Substitutions in a nanobody against a UPF0033 domain protein

The starting design is a 123-residue nanobody that sits against helix and strand residues of a UPF0033 domain-containing protein from Acetobacteraceae, using its CDR1 and CDR3 loops. Every structure and every verdict on binding here is a computed prediction, not a measurement.

Target sequence: MRRRRRAVHHAAMSETTLDVQGLTCPLPVLKANKALRSLPPGAKLVVLATDPASVKDFQAYSRETGHALVGFSESAGLYRFTLRKREEAKDAVAEPPG

Starting nanobody: AVQLQASGGGFVQPGGSLRLSCAASGFTFSLFAMGWFRQAPGKEREFVSAITSSGSSTYYADSVKGRFTISRDNSKNTVYLQMNSLRAEDTATYYCAASFTDYEPYEEDVMYWGQGTQVTVSS

In silico complex, binder last:
């Protein structure tokens, strides 16, 4: 599947933001996981973190869970991650889970 | 500014070989998975190959397995695609891609795209 279900009938789709600045491993990933549980497939979670360990932790988390990391930036000790909640497994597309 | 500069395309006969290169700048290359997609005229862009940030894992579309080899050199911020035993159906524009998702990326997960390089396989 080249594109996931889009919120086309919703002209704007809000992204949920989770602020975990100042928190250290494992809390940023644990809180992101909890936030993602309440989101529908395809929804985005923006995570703001300051622990440098978060970079590798979120990459590992993405691999383990299949939630995609679709955005990343770093500036002045602030990390911004954008995760997209994984879709349910489908027969039509060879999309690997994380 | 992020730049992915793909090169190495050209004309080649069936059964021939080409090596594509993609030089990256403007981001921390060693944190990103890198990949190649291709698009033939009138067709949707399709996944070809990907390699994790460390080079520890590689992925290939079924149509290219055993013929194409992806590699990377993090000291040169460059990813490569060695294409052997080329066929007419490999004719396409090949695009370099970078993803922070550190496994086989779906097209929608790609953060940065290169401009592409043309590969034409014809007698």
């Amino acid at each position: 599947m080249r594109r996931r279900r889009r919120a086309v009938h919703h002209a704007a789709m809000s992204e949920t933001t989770l602020d975990v600045q100042g928190l250290t491993c494992p809390l940023p990933v644990l809180k992101a996981n909890k936030a993602l549980r309440s989101l529908p497939p395809g929804a985005k979670l923006v995570v703001l973190a300051t622990d440098p360990a978060s970079v590798k932790d979120f990459q590992a988390y993405s691999r383990e869970t299949g939630h995609a990391l679709v955005g990343f930036s770093e500036s002045a000790g602030l990390y911004r991650f954008t995760l997209r909640k994984r879709e349910e497994a489908k027969d039509a597309v060879a999309e690997p889970p994380g | 500014a992020v730049q992915l500069q793909a090169s190495g395309g050209g004309f080649v006969q069936p059964g021939g070989s080409l090596r594509l290169s993609c030089a990256a700048s403007g981001f921390t290359f060693s944190l990103f998975a890198m990949g190649w997609f291709r698009q033939a005229p009138g067709k949707e862009r399709e996944f070809v190959s990907a390699i994790t940030s460390s080079g520890s894992s590689t992925y290939y579309a079924d149509s290219v397995k055993g013929r194409f080899t992806i590699s990377r050199d993090n000291s040169k911020n460059t990813v490569y695609l060695q294409m052997n035993s080329l066929r007419a159906e490999d004719t396409a524009t090949y695009y370099c891609a970078a993803s922070f998702t550190d496994y086989e990326p779906y097209e929608e997960d790609v953060m940065y795209w290169g401009q592409g390089t043309q590969v034409t396989v014809s007698s």

In CDR1, T28 hydrogen-bonds to target E74, L31 lies against target V55 and F72, and F32 also meets F72. In CDR3, F100 nestles among target V55, Q59, L69, F72 and F81, T101 hydrogen-bonds to the backbone of target L69, and Y103 rests on target S62 and R63. Further along that loop, E108 and D109 form salt bridges with target R84, and M111 covers target V70 and G71. Each variant alters the working design, meaning the best nanobody so far, and every substitution is in the binder.

1. Q: What happens with F100M, which trades an aromatic ring in CDR3 for a flexible chain? A: The variant ranks lower, and the starting design stays. F100 touches a largely hydrophobic patch that includes target V55, L69, F72 and F81, and its backbone hydrogen-bonds to target Q59. With methionine the nanobody cannot be placed reliably, so there are no new contacts to compare. In this sequence, the ring seems to help seat the loop.

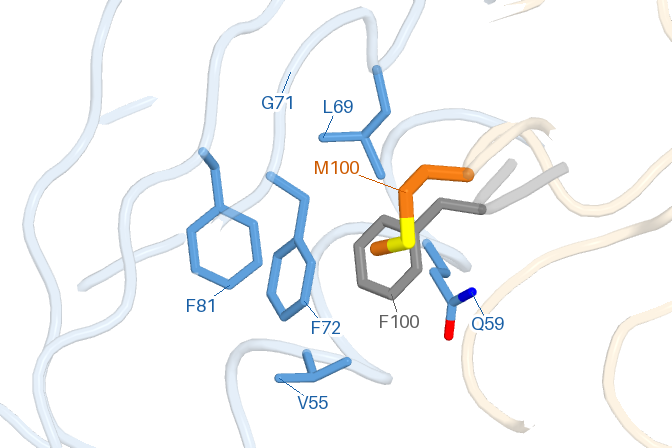
F100M beside target V55, Q59, L69, F72 and F81, with the old side chain in gray, the new one in orange and target residues in blue. Each close-up shows one of several predicted models, with close polar atoms joined by dashes; the text follows the consensus of the predictions, so the two can differ.

2. Q: How does Y106V, a smaller, branched side chain in CDR3, fare? A: It scores far below the working design and is dropped. Y106 has no lasting contact with the target, yet the valine variant has no dependable binding position. The contacts do not explain this, though an effect on the shape of the loop is possible.

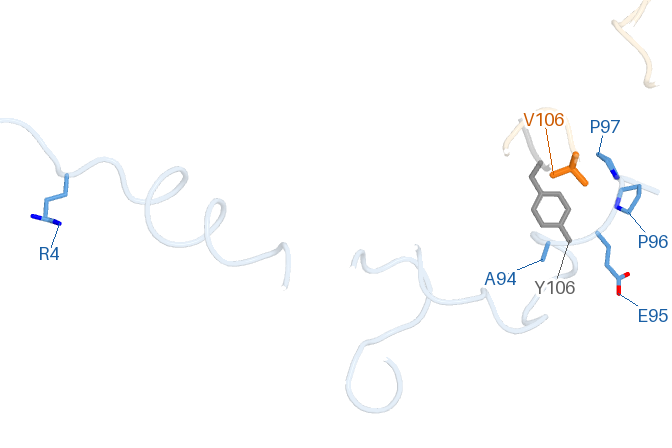
Y106V with target R4, A94, E95, P96 and P97.

3. Q: What if S56D in CDR2 comes together with F100M, D102Q and Y106R in CDR3? A: Predicted binding is stronger, and all four substitutions enter the working design. The nanobody shifts on the target. M100 keeps target Q59, L69 and F72 but gives up V55 and F81, while Q102 settles against target Q59, which aspartate only grazed. Position 56 makes no stable contact before or after. R106 comes near the like charge of target R84, and binder T101 loses its hydrogen bond. No single substitution can take the credit, but the methionine that hurts alone is evidently acceptable in this company.

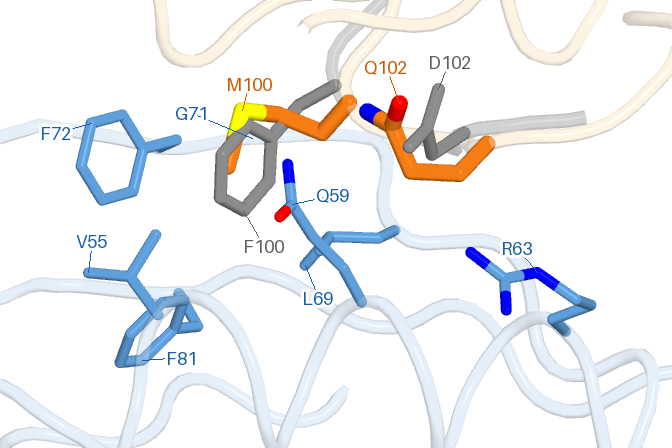
F100M and D102Q among target V55, Q59, R63, L69, F72 and F81.

4. Q: Where does L31R in CDR1, combined with M100F, Q102E and R106Y in CDR3, land? A: It ranks lower, and none of it is kept. The binder shifts again. R31 retains leucine's contacts with target V55 and F72 and adds a salt bridge to target E74, while F100 regains target V55 and F81. Y106 removes the close pairing of positive charges. Against that, positions 31 and 100 lose their backbone hydrogen bonds to target Q59, and E102 hardly reaches it. A looser hold on Q59 may outweigh the gains, although the substitutions cannot be judged separately.

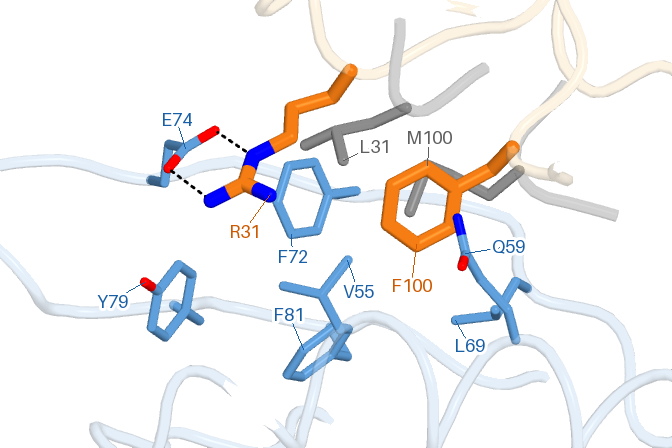
M100F and L31R with target V55, Q59, L69, F72, E74 and F81.

5. Q: What does Y103R, a positive charge in place of a CDR3 ring, do? A: Predicted binding is weaker, so tyrosine stays. Y103 lies against target R63, and arginine keeps that contact while adding a hydrogen bond to the R63 backbone. Nearby contacts rearrange: binder T101 reaches target R63 and binder R106 moves from target R84 to G66, but binder F32 leaves target F72 and binder Q102 leaves target Q59. Those losses, or the placing of one arginine beside another, may account for the drop.

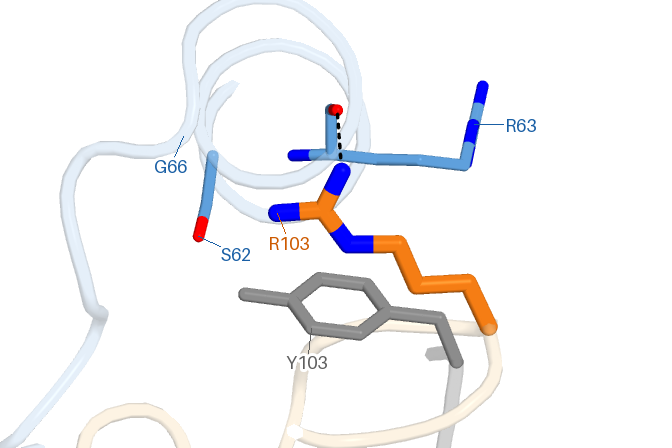
Y103R next to target S62, R63 and G66.

6. Q: And A33S, which adds a hydroxyl in CDR1? A: This variant scores above the working design and replaces it. Neither alanine nor serine holds a steady contact with the target, so the interface offers no direct explanation. The hydroxyl could influence how the binder's own loops sit, but that is conjecture.

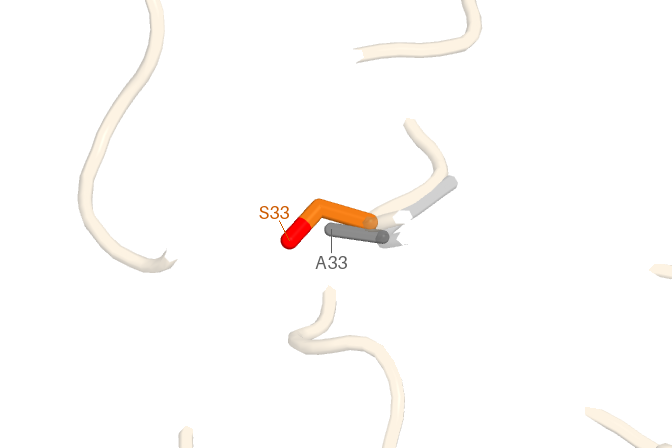
A33S, with no target residue near enough to be drawn.

7. Q: What comes of making M100F, Q102D, E108R and M111L together in CDR3? A: The variant ranks far lower and is set aside. In the working design, M100 and M111 cover the target strand from L69 to F72, Q102 engages target Q59 and R63, and E108 lies against target R84. The variant yields no trustworthy arrangement of the complex. Reversing the charge beside R84 is a plausible cause, but any of the four substitutions could contribute.

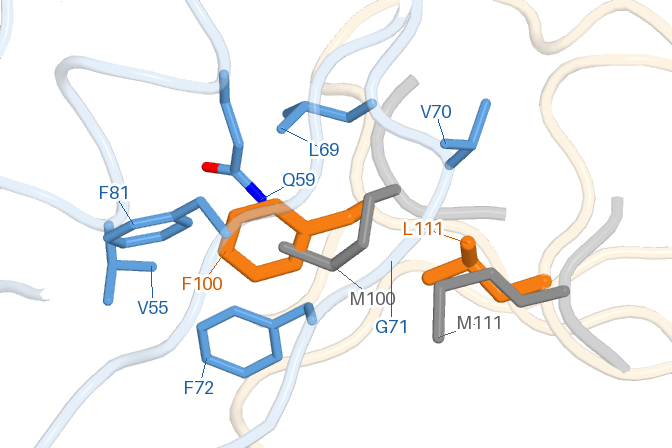
M100F and M111L with target V55, Q59, L69, V70, G71, F72 and F81.

8. Q: What is the effect of T101V, which swaps a hydroxyl for a methyl group in CDR3? A: Predicted binding is far stronger, and V101 is carried forward. By this stage threonine only brushes target L69, whereas valine, nearly the same shape, fits against both A68 and L69. Contacts also appear at target R63, which gains a salt bridge from binder D56, a hydrogen bond from binder S57 and packing from binder Q102. A nonpolar side chain probably suits this stretch of strand better, and seating it may help bring CDR2 onto the helix.

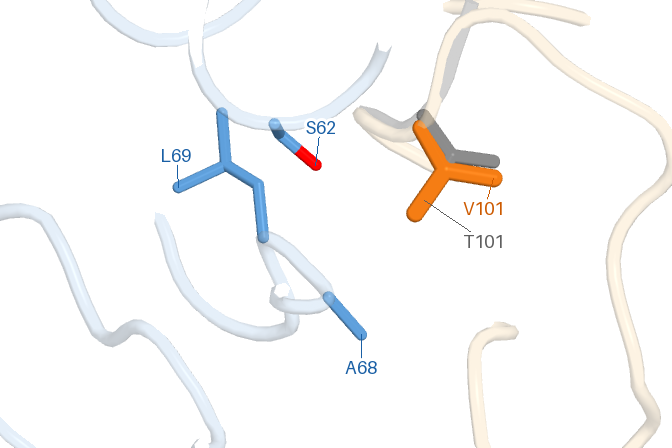
T101V beside target S62, A68 and L69.

9. Q: How does the same exchange play out in CDR1, as T28V? A: It ranks about level with the working design, which keeps its threonine. The hydrogen bond from T28 to target E74 disappears, and valine finds no steady partner in its place. That bond apparently adds little, perhaps because water can satisfy the same groups.

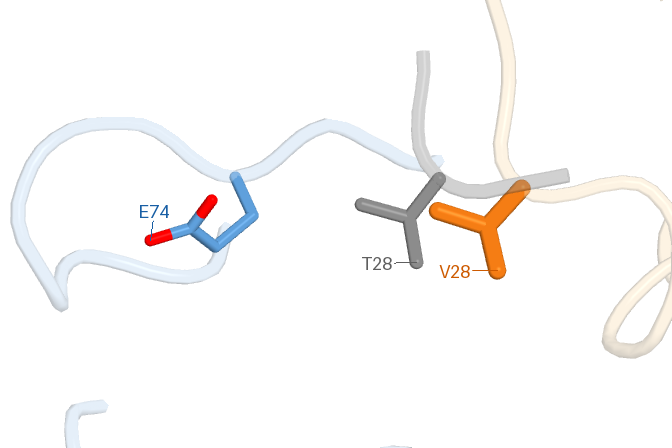
T28V and target E74.

10. Q: What about Q102D by itself, a shorter, acidic side chain in CDR3? A: It scores far below the working design, and glutamine remains. Q102 lies across target Q59 and R63 and makes a backbone hydrogen bond with R63. Aspartate forms a salt bridge with R63 but loses both that hydrogen bond and Q59. Meanwhile binder D56 loses its own bridge to R63, and binder L31 lets go of target V55 and Q59. New contacts from binder M100 and M111 do not make up the difference. The two aspartates may be competing for one arginine, so that the new salt bridge merely displaces an existing one.

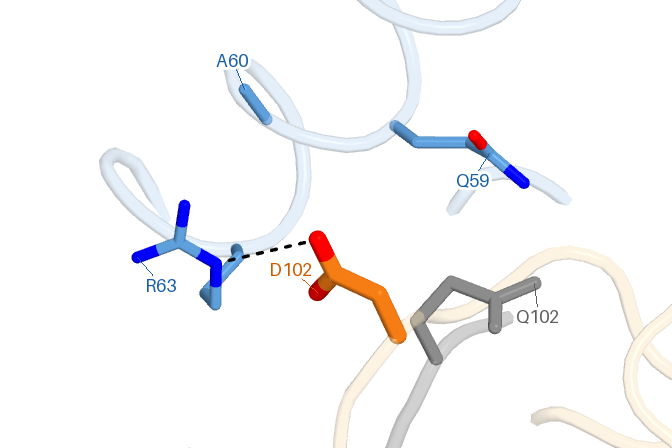
Q102D with target Q59, A60 and R63.

11. Q: Suppose all three loops change, with F32L, T52K, M100L and M111V: what follows? A: Predicted binding is far weaker, and the working design stands. The nanobody repositions, with L32 still on target F72, L100 additionally reaching target F81, and V111 losing target V70. K52 has no stable contact where threonine skimmed target R63. Hydrogen bonds form from binder T28 and Y112 to the target strand, but binder D56 and S57 release R63, and binder V101 comes off target A68. Lysine near that arginine might be unfavorable, though this group does not isolate it.

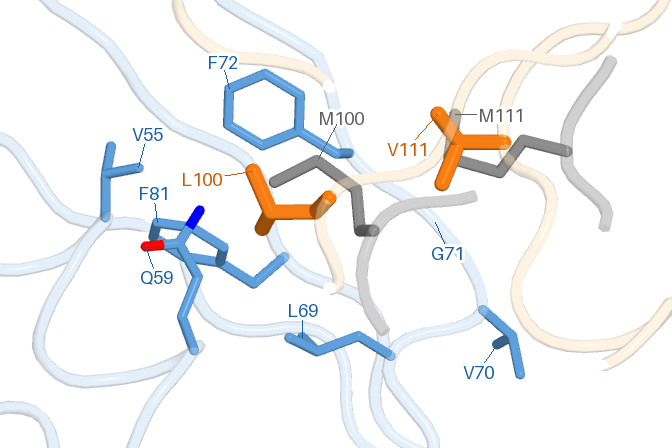
M100L and M111V among target Q59, L69, V70, G71, F72 and F81.

12. Q: How does F32Y in CDR1 do alongside D56E, S57F and Y59H in CDR2? A: The combination ranks lower and is not adopted. Y32 meets target F72 as phenylalanine does. E56 keeps the negative charge but loses the salt bridge to target R63, and F57 leans on R63 where serine made a hydrogen bond. Binder position 59 exchanges a glancing contact with R63 for one with target G98. The lost polar contacts with R63 are a reasonable suspect, without singling out any substitution.

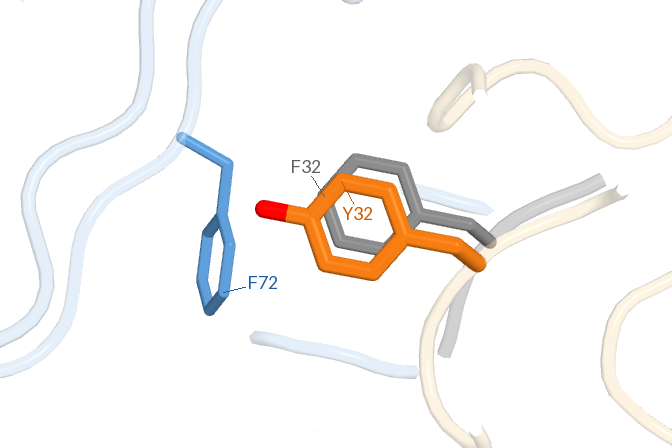
F32Y beside target F72.

13. Q: What does a bulky ring in CDR2, T52Y, bring? A: The variant scores far below the working design, so T52 stays. Both side chains only skim target R63, and the visible changes lie elsewhere: binder D56 and S57 lose their bonds to R63, and binder V101 loses target A68. The same losses occur in the variant containing T52K. This suggests that a large side chain at 52, charged or not, disturbs the way its neighbors meet the target.

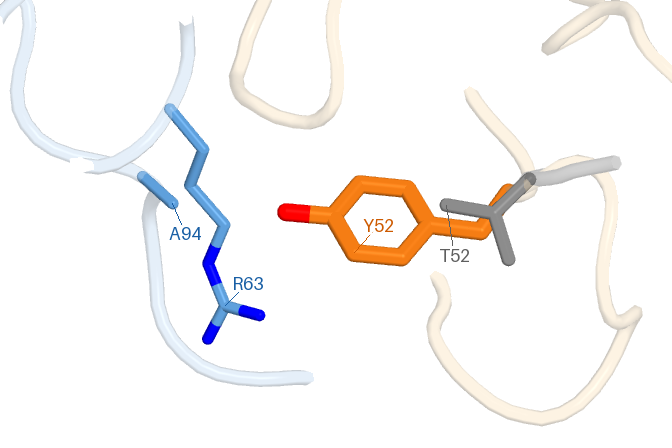
T52Y with target R63 and A94.

14. Q: What happens when S57A removes a hydroxyl from CDR2? A: Predicted binding is essentially unchanged, and the working design retains serine. The hydrogen bond to target R63 gives way to a faint touch, while binder Y103 picks up a contact with target P97. Either the bond is worth little or the new contact offsets its loss.

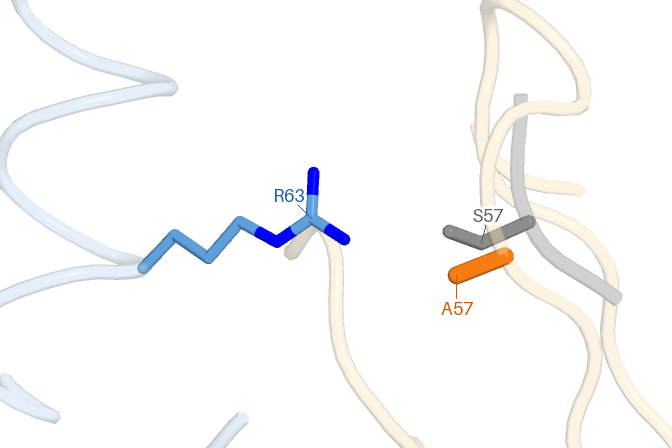
S57A next to target R63.

15. Q: Where does Y103K, a flexible, positively charged chain in CDR3, rank? A: Far lower, and it is discarded. Tyrosine rests on target R63, whereas the lysine variant has no reliable placement. Since arginine also does worse here, a reasonable inference is that R63 favors a neutral ring as its neighbor over another positive charge.

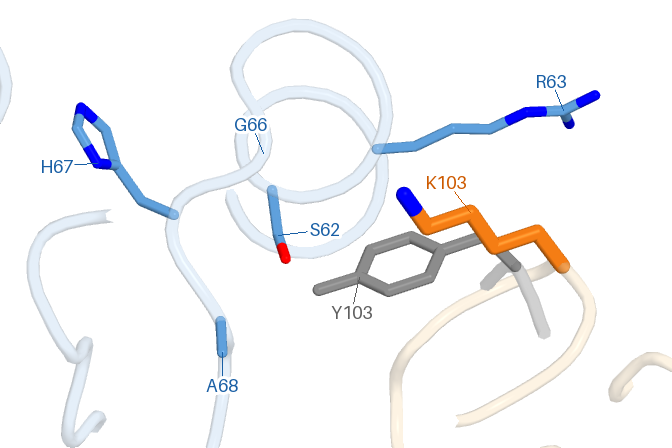
Y103K with target S62, R63, G66, H67 and A68.

16. Q: How does M100H, a small polar ring in CDR3, compare? A: Its predicted binding is far weaker, and methionine is retained. M100 fits against target Q59, L69 and F72, but with histidine no convincing complex emerges. This mostly nonpolar patch probably offers too little to repay stripping water from histidine's ring nitrogens.

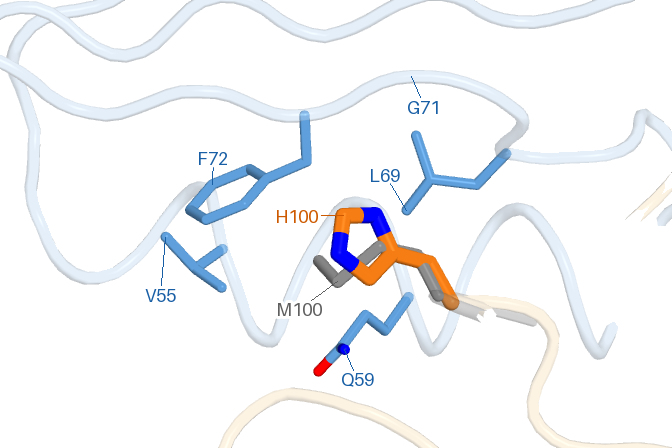
M100H, overlaid on the earlier design's pose, with target V55, Q59, L69, G71 and F72.

17. Q: What results from F32K, which puts lysine in place of a CDR1 ring? A: It ranks far lower, leaving the working design as it is. F32 lies against target F72, and the lysine variant cannot be positioned with confidence. Leucine and tyrosine both preserve that contact, albeit within lower-ranking combinations, so the site seems to call for a hydrophobic or aromatic surface that a charged lysine supplies poorly.

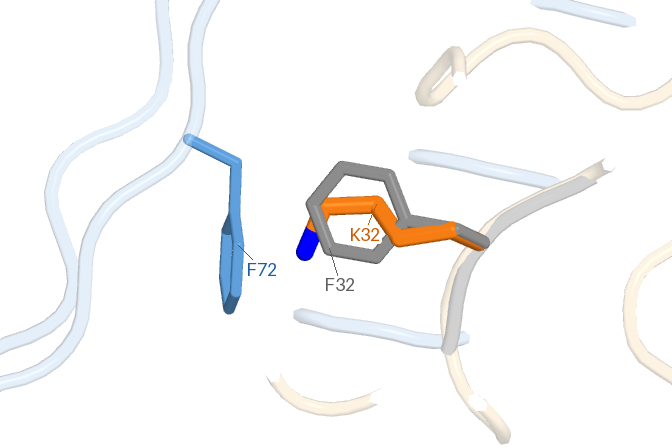
F32K, overlaid on the earlier design's pose, with target F72.

The best design overall is variant 8, which carries A33S, S56D, F100M, T101V, D102Q and Y106R. It ranks far higher than the starting design, and its interface is predicted with confidence.

Final nanobody: AVQLQASGGGFVQPGGSLRLSCAASGFTFSLFSMGWFRQAPGKEREFVSAITSSGDSTYYADSVKGRFTISRDNSKNTVYLQMNSLRAEDTATYYCAASMVQYEPREEDVMYWGQGTQVTVSS

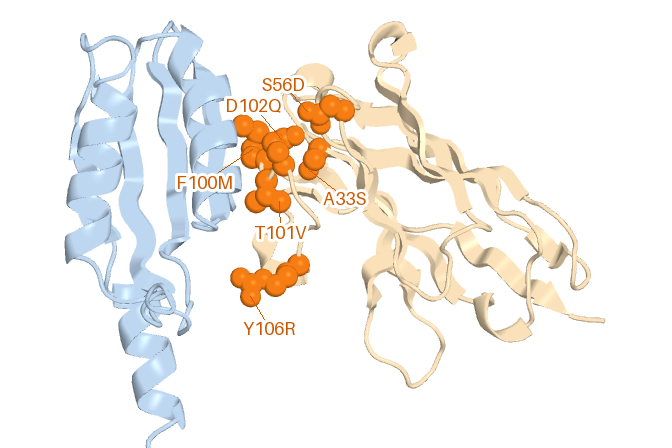
The whole final complex, with the target in pale blue, the binder in pale orange and the side chains that differ from the start as orange spheres.

What the predictions favor against this target is, first, nonpolar cover for its strand from A68 to F72, supplied by binder L31, F32, M100, V101 and M111. Valine at 101 gives the clearest single gain. Position 100 does best with a hydrophobic side chain, although the choice between phenylalanine and methionine appears to depend on the surrounding sequence.

They also favor a close fit around Q59 and R63 on the target's helix, with neutral glutamine at binder position 102, tyrosine at 103, aspartate at 56 as the salt-bridge partner, and a small residue at 52. Acidic binder E108 and D109 face target R84, though neither is tested alone. The hydrogen bonds from binder T28 and S57 each look dispensable, while S33 helps without a steady target contact.

The predictions disfavor lysine at binder position 32, bulk at 52, histidine at 100, a return to aspartate at 102, positive charge at 103 and, at least in the starting sequence, valine at 106. They also caution against judging a substitution by the bond it adds, since a new salt bridge or hydrogen bond can come with costlier losses elsewhere in the interface.